Client: What surface does this minibinder cover on its target, a bacterial transcriptional regulator of the MerR family?

Here is the target: MKERRRYYTIGVVAQMYSIHPQTLRLYEKEGLLKPSRTKGKTRHYTDEDLKKLEFILTLTRDLGVNLAGVDVILRMKEQMEEMERQIEKLVEFIQREMSKIYAEDENIKSIVLSERRGVLDIIGKNEGKRD

And here is the 92-residue starting design: SDSMRRHFRRVADRLGQLARQAERAGEPEAAEALRDLREQFARLADGEPADVDRLIDELRRAANGLRDRRVRRALRKLARRLRRVYDADRRL

The two are predicted to dock like this:
Amino acid sequence: MKERRRYYTIGVVAQMYSIHPQTLRLYEKEGLLKPSRTKGKTRHYTDEDLKKLEFILTLTRDLGVNLAGVDVILRMKEQMEEMERQIEKLVEFIQREMSKIYAEDENIKSIVLSERRGVLDIIGKNEGKRD
Amino acid sequence: SDSMRRHFRRVADRLGQLARQAERAGEPEAAEALRDLREQFARLADGEPADVDRLIDELRRAANGLRDRRVRRALRKLARRLRRVYDADRRL
């Protein structure tokens, strides 16, 4: 079975979540959702759009948050997600630097052994700087 | 798809609500039928294969057998919406 990236029209999404299509149009107008458009300029909602819609509906239906509050919460959520991405990048950087330290340690060992024999230059190469 | 499995979970949750309403309306046999259907949709939400067309037909039949007008109407609406969503998803 092919799992293509699925998308749904505004009418189907309205049925899926038991809301009026006008509610979806309002969320788009307020900047809370940004579904893409097809060639015919029909809105299409992706899985990612539907996850965001579910969050918005939890805030409005279940928790009684008004749209201004939803907007603030969504912006804060985006900031938290960006911070998480920055942390992930820092962790990756640290892991790469630790890997370089281990590689240098092995080179230093090799150099020490070579100097006891009085022969070799260091042939350390920075391989794989391909970021 | 993940969206369809989440939708099946919401259908199962709604069926649990309707089963409790049917019980309060004095229709325990209907309530038990709705709980059976809830379990089948919960399995769909977990990824187990099933004949969704048959389950939608069973929802419609269960609605037709309900005496309580509020629960019947809610269940019919659920079945109609699920039919539209499933048919649209299948075409992708």

Consultant: It covers a mostly helical patch near the target's N-terminus. Target residues Y8, V12, M16 and Y17 offer nonpolar surface, Q15 and S18 offer hydrogen bonds, and R6, D47, K51 and E54 add charge. The binder meets them with helices 1 and 4 and its two ends. All structures and outcomes here are computed predictions, untested by experiment.

Client: Does the binder mutant S1G/R10I/R81I improve binding, or is it a liability?

Consultant: It's a large predicted liability. In the starting design, binder S1 touches target R6, binder R10 lies against target Y17 and forms a salt bridge with E54, and binder R81 hydrogen-bonds to target S18. Isoleucine can supply neither polar link, which may be the trouble, but the mutant has no reliable placement to inspect.

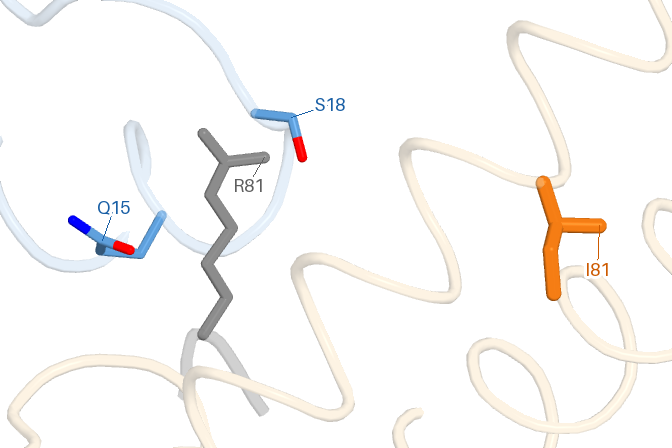
R81I near target Q15 and S18, overlaid on the earlier pose, with the old side chain gray, the new one orange and target residues blue. In every panel, a dashed line is a polar contact in that particular model; a bond that most other predictions lack is treated as absent in the text.

Client: Is S1R/R84A/L92K a neutral change as far as binding goes?

Consultant: No, it's predicted to be highly detrimental, with no dependable pose. Binder S1 and L92 both rest against target R6 at the start, so positive charges there may repel that arginine. Binder R84 only grazes target Q15, though its removal could also contribute.

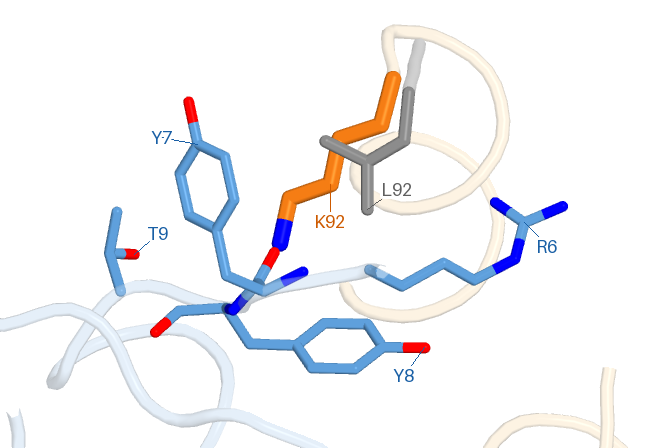
L92K overlaid on the earlier pose, beside target R6, Y7, Y8 and T9.

Client: Evaluate M4S/V85I/D89Y: better binder, worse binder, or equivalent?

Consultant: A far worse binder, by prediction. Binder D89 originally makes a salt bridge with target R6 and a hydrogen bond to Y8, and tyrosine removes its charge. Binder V85 sits against target Q15 and M16, while binder M4 just brushes target Y8. The mutant's placement is uncertain, and no single swap can be blamed.

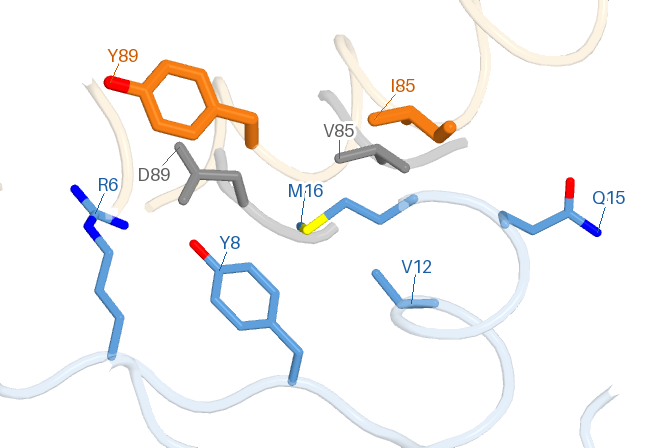
V85I and D89Y overlaid on the earlier pose, with target R6, Y8, V12, Q15 and M16.

Client: Does R84N retain less affinity than the starting design, still the best so far?

Consultant: Yes, its predicted affinity is much lower, and no clear pose emerges. The binder's arginine makes only glancing contact with target Q15, so the contacts don't explain so large a drop.

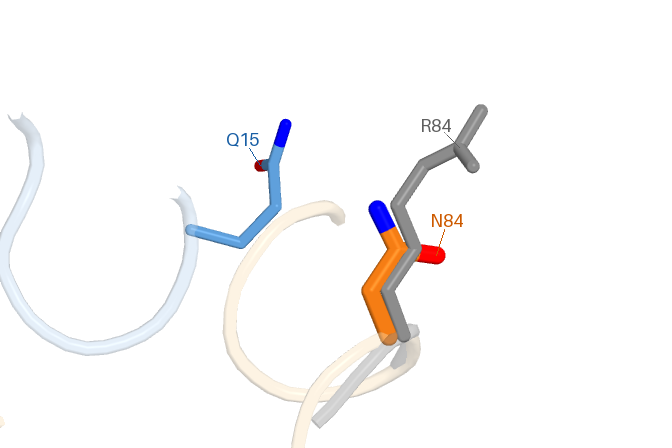
R84N overlaid on the earlier pose, next to target Q15.

Client: Does R84N/A88Y/L92M help binding, or hurt it?

Consultant: It's predicted to help greatly, and it becomes the best design so far, with all three swaps carried forward. Where binder A88 reaches only target V12, the tyrosine spreads across target Y8, T9 and V12 and hydrogen-bonds to the backbone of Y7. Binder N84 hydrogen-bonds to target Q15, and binder residue 92 shifts from target R6 to Y7. Since R84N alone does badly, the gain presumably needs one or both of its companions.

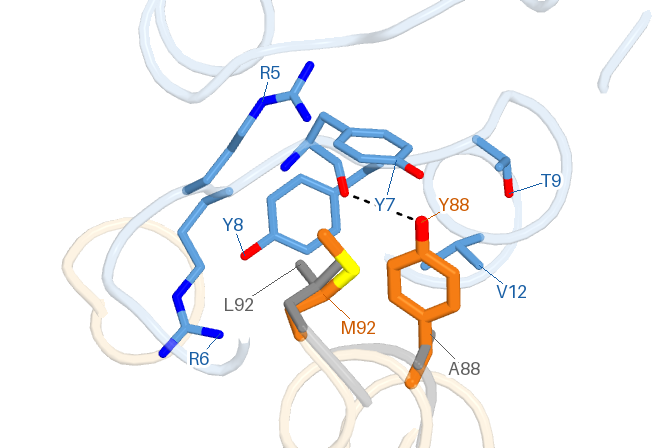
A88Y and L92M with target R5, R6, Y7, Y8, T9 and V12.

Client: On that new background, is D89V neutral for binding?

Consultant: No, it's computed to be very detrimental, leaving the pose unresolved. Valine's side chain can replace neither the aspartate's salt bridge with target R6 nor its hydrogen bond to target Y8. This swap comes alone, which suggests that those polar links help anchor helix 4.

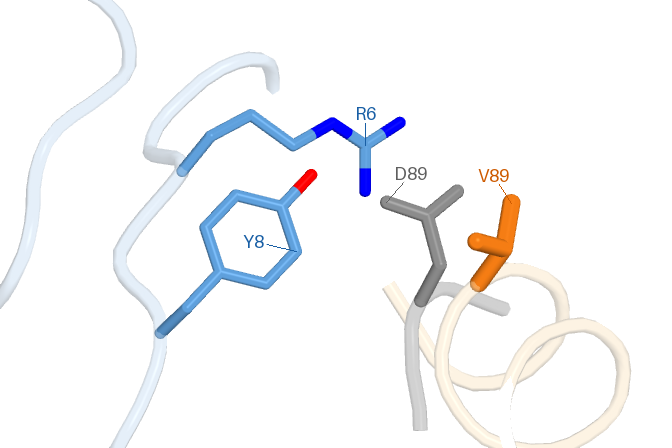
D89V overlaid on the earlier pose, facing target R6 and Y8.

Client: How does R10N/R81I/Y88L rate: better, worse, or equivalent?

Consultant: Much worse in predicted binding, with no trustworthy placement. Asparagine lacks the charge that pairs binder R10 with target E54, isoleucine can't hydrogen-bond to target S18 as binder R81 does, and leucine lacks the hydroxyl that binder Y88 can offer the backbone of target Y7. Any of these losses could matter.

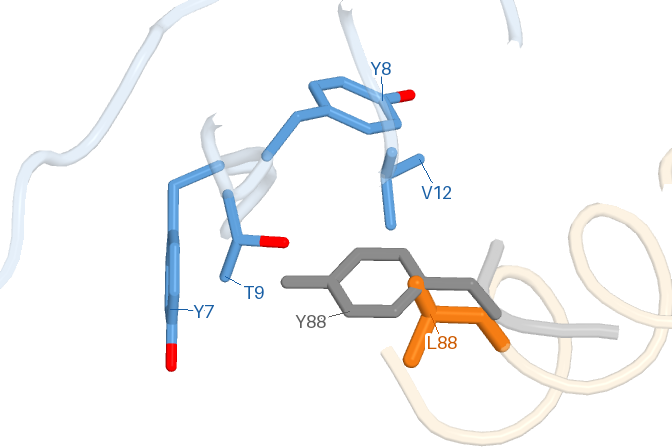
Y88L overlaid on the earlier pose, with target Y7, Y8, T9 and V12.

Client: Does S1M/H7I/R10N hold less affinity than the best design so far?

Consultant: Yes, it's expected to hold far less. Binder H7 leans on target M16 and hydrogen-bonds to its backbone, a bond isoleucine's side chain cannot make. Binder R10 again loses its charge, and S1, beside target R6, gains bulk. With three swaps and no settled pose, their shares stay unknown.

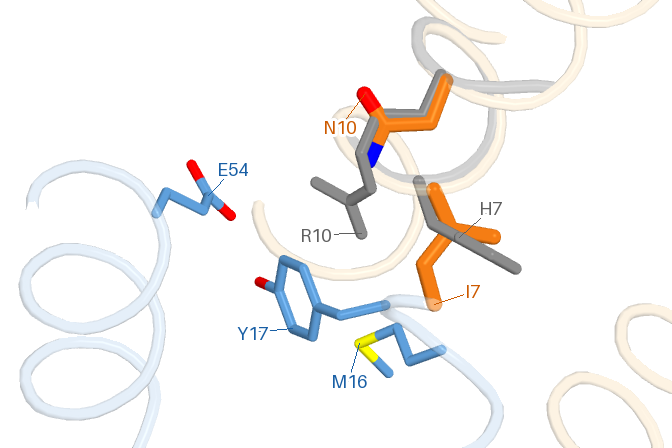
R10N and H7I overlaid on the earlier pose, near target M16, Y17 and E54.

Client: Is Y88S an improvement or a liability?

Consultant: A severe liability in the predictions, without a credible pose. Serine keeps a hydroxyl, but it is probably too short to reach the backbone of target Y7, and it has no ring to lay across target Y8, T9 and V12. As a lone swap, it shows how much this design depends on the tyrosine.

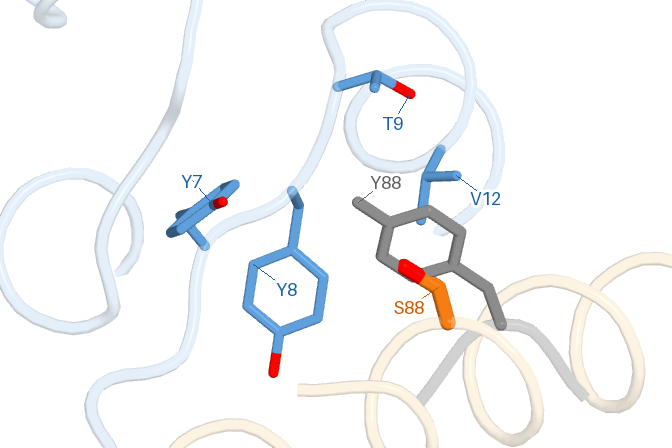
Y88S with target Y7, Y8, T9 and V12.

Client: Does M4E/R6A/R81N leave binding unchanged?

Consultant: No, modelled binding falls sharply, and the binder finds no convincing position. Binder R6 forms salt bridges with target D47 and E54, and alanine gives up both. Glutamate at binder position 4, near target Y8, makes that stretch more negative still, and asparagine may be too short to keep the contacts of binder R81 with target Q15 and S18.

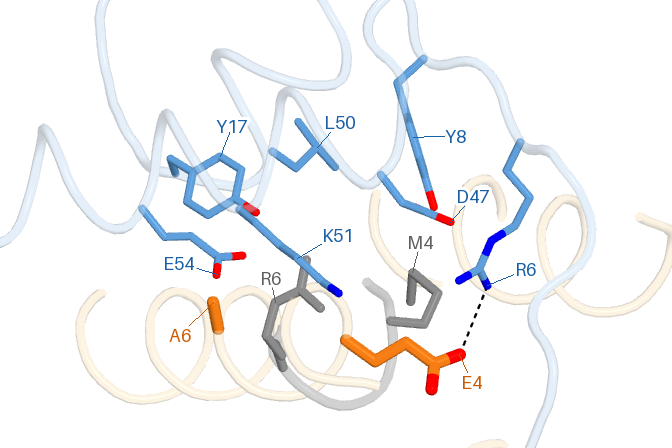
R6A and M4E with target R6, Y8, Y17, D47, L50, K51 and E54.

Client: Evaluate R6W/H7V/R81Y: better, worse, or about the same?

Consultant: A much worse binder, as computed, and its pose is in doubt. Tryptophan removes the like-charge encounter between binder R6 and target K51, but also the salt bridges with target D47 and E54. Valine can't keep the histidine's hydrogen bond to the backbone of target M16, and tyrosine may fit poorly beside target Q15 and S18. The three effects can't be separated.

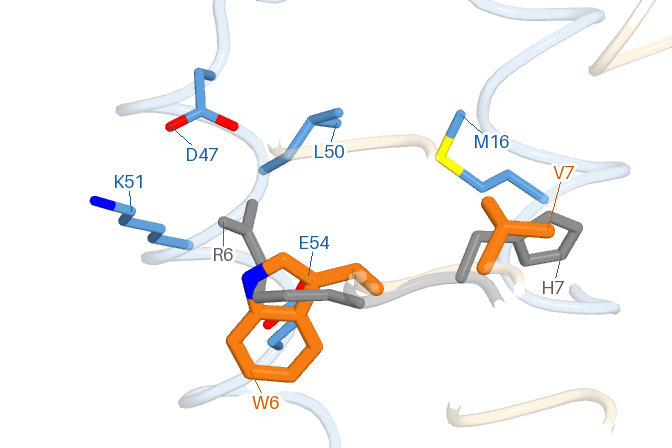
R6W and H7V overlaid on the earlier pose, with target M16, D47, L50, K51 and E54.

Client: Does D2S/R6M/N84Q retain less affinity than the best design so far?

Consultant: Yes, far less is predicted, with no firm placement. Binder D2 lies near target D47, so serine should ease a repulsion. Methionine, however, keeps much of the length of binder R6 without the charge that pairs with target D47 and E54. Glutamine also moves the amide of binder N84 farther out, perhaps disturbing its hydrogen bond to target Q15.

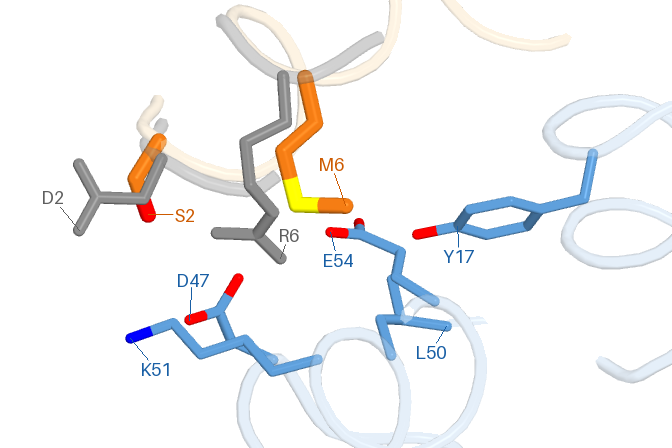
R6M and D2S overlaid on the earlier pose, with target Y17, D47, L50, K51 and E54.

Client: Does R6E/R10Y/Y88L strengthen binding, or weaken it?

Consultant: It's expected to weaken it greatly, and no pose can be trusted. Glutamate at binder position 6 might suit target K51, but it would face the acidic D47 and E54 that the arginine pairs with. R10Y removes the other salt bridge to target E54, and Y88L takes away the ring that covers target Y8, T9 and V12. Both binder helices probably suffer.

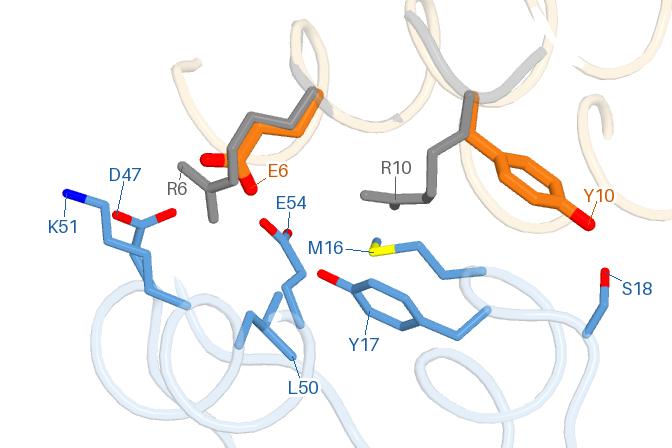
R6E and R10Y overlaid on the earlier pose, with target M16, Y17, S18, D47, L50, K51 and E54.

Client: Is S3D a neutral change?

Consultant: No, it's strongly detrimental in the model, leaving the binder without a well-defined site. Binder S3 rests on target Y8 and hydrogen-bonds to target D47. Aspartate would put a negative charge right beside that acid, so repulsion is the likely cause.

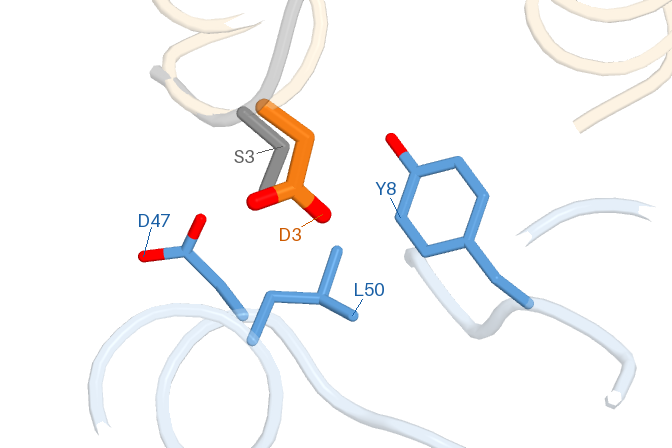
S3D overlaid on the earlier pose, beside target Y8, D47 and L50.

Client: How does M92Q compare: better binder, worse binder, or equivalent?

Consultant: A better binder, by prediction, so Q92 joins the best design so far. Methionine lies against target Y7, whereas glutamine hydrogen-bonds to that residue's backbone. Nearby, binder D89 gains packing against target Y8. This target loop seems to offer a backbone group that a polar residue can use.

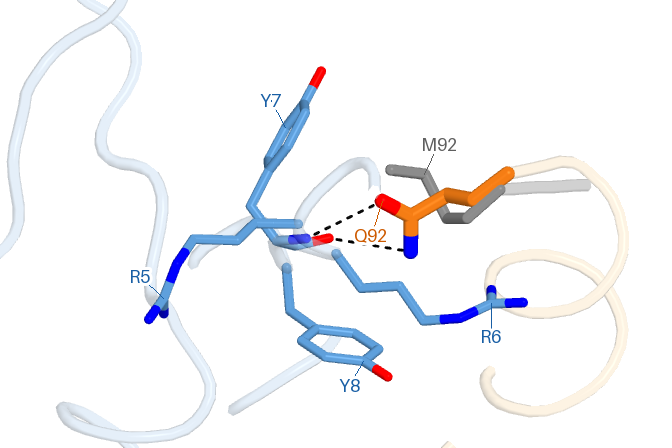
M92Q with target R5, R6, Y7 and Y8.

Client: Does S1N/H7S/D89N have less affinity than that design?

Consultant: Yes, its computed affinity is far lower, and its placement is unreliable. Asparagine is close to binder D89 in shape but can't form the salt bridge with target R6. Serine may not reach target M16 as binder H7 does, and the swap at binder S1 could disturb its contact with target R6 and its hydrogen bond to Y8. None of these is tested alone.

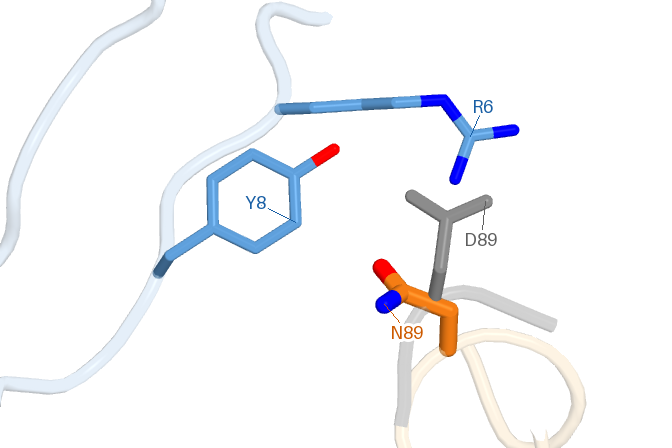
D89N overlaid on the earlier pose, facing target R6 and Y8.

Client: Does D2E/N84F/Y88D improve binding, or is it a liability?

Consultant: It's a major predicted liability. Binder D88 touches only target V12, losing the tyrosine's contacts with target Y8 and T9 and its bond to the Y7 backbone. Binder F84 lies against target V12 and Q15 but forfeits the hydrogen bond to Q15, while binder E2 still holds a negative charge near target D47. Elsewhere, binder Q92 gains a backbone hydrogen bond to target R6, but binder R81 and D89 lose their packing against target Q15 and Y8, respectively. Given Y88S, the missing tyrosine is a plausible contributor.

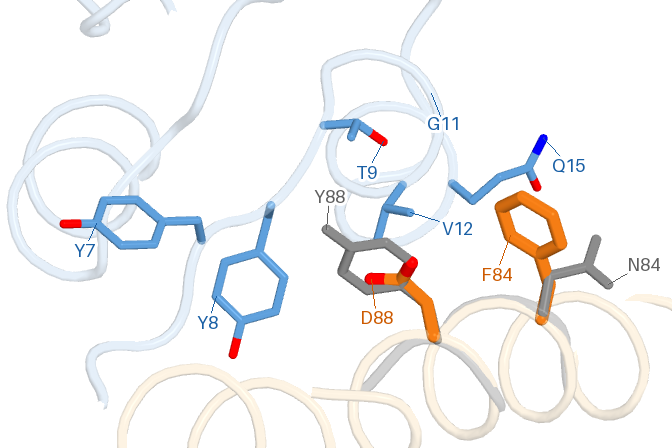
Y88D and N84F with target Y7, Y8, T9, G11, V12 and Q15.

Client: Is S3P neutral as far as binding goes?

Consultant: No, it's predicted to be beneficial, and it's carried forward. Proline gives up the serine's hydrogen bond to target D47, and binder S1 loses one to target Y8. In exchange, the ring keeps contact with target Y8 and nestles against D47 and L50. That extra packing apparently outweighs the lost bonds, and proline is often well tolerated at the very start of a helix.

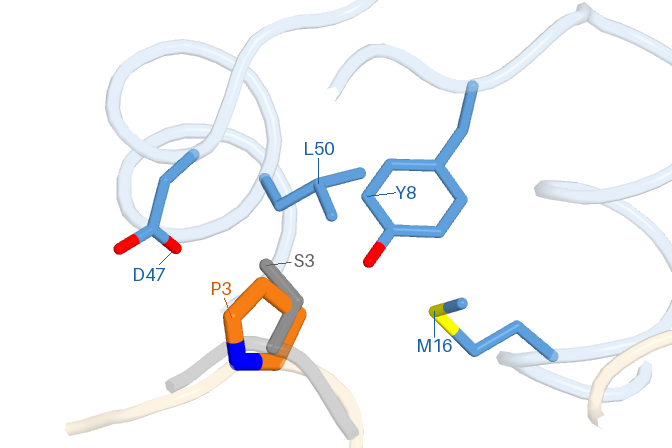
S3P with target Y8, M16, D47 and L50.

Client: Does H7V retain less affinity than the best design so far?

Consultant: Yes, much less, by prediction. The histidine's contact with target M16 and its hydrogen bond to that backbone disappear, and the binder adopts a different pose, with its V7 against target I94 and E97. That suggests the histidine helps hold the binder on the original patch.

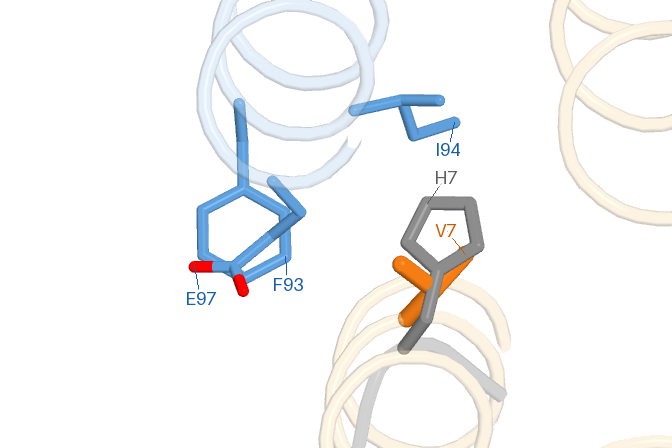
H7V with the old binder overlaid on the new pose, beside target F93, I94 and E97.

Client: Which design ranks best overall?

Consultant: The one carrying S3P/R84N/A88Y/L92Q relative to the start. It ranks far above the starting design in predicted binding, and its interface is modelled with confidence.

Its sequence is: SDPMRRHFRRVADRLGQLARQAERAGEPEAAEALRDLREQFARLADGEPADVDRLIDELRRAANGLRDRRVRRALRKLARRLRNVYDYDRRQ

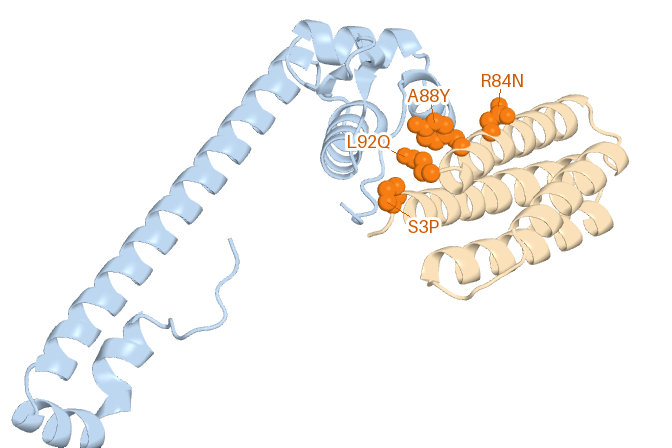
The whole final complex, with the target pale blue, the binder pale orange and the side chains that differ from the start as orange spheres.

Client: So what does this target want from a binder?

Consultant: On helix 4, the predictions favor tyrosine at binder position 88, covering target Y8, T9 and V12 and bonding to the Y7 backbone, and aspartate at 89, engaging target R6 and Y8. Just beyond, glutamine at 92 does better than methionine. Binder N84 hydrogen-bonds to target Q15, but it does badly when introduced alone, so its value depends on its neighbors.

On helix 1, they favor proline at binder position 3, against target Y8, D47 and L50, and histidine at 7, bonding to the backbone of target M16. The best design also keeps arginines at 6 and 10 for the target's acidic patch of D47 and E54, arginine at 81 for target S18, and valine at 85 against target V12, Q15 and M16. The evidence for those four is weaker, because they change only in combination.

The predictions argue most clearly against an acid at binder position 3, valine at 7 or 89, and a small residue such as serine at 88.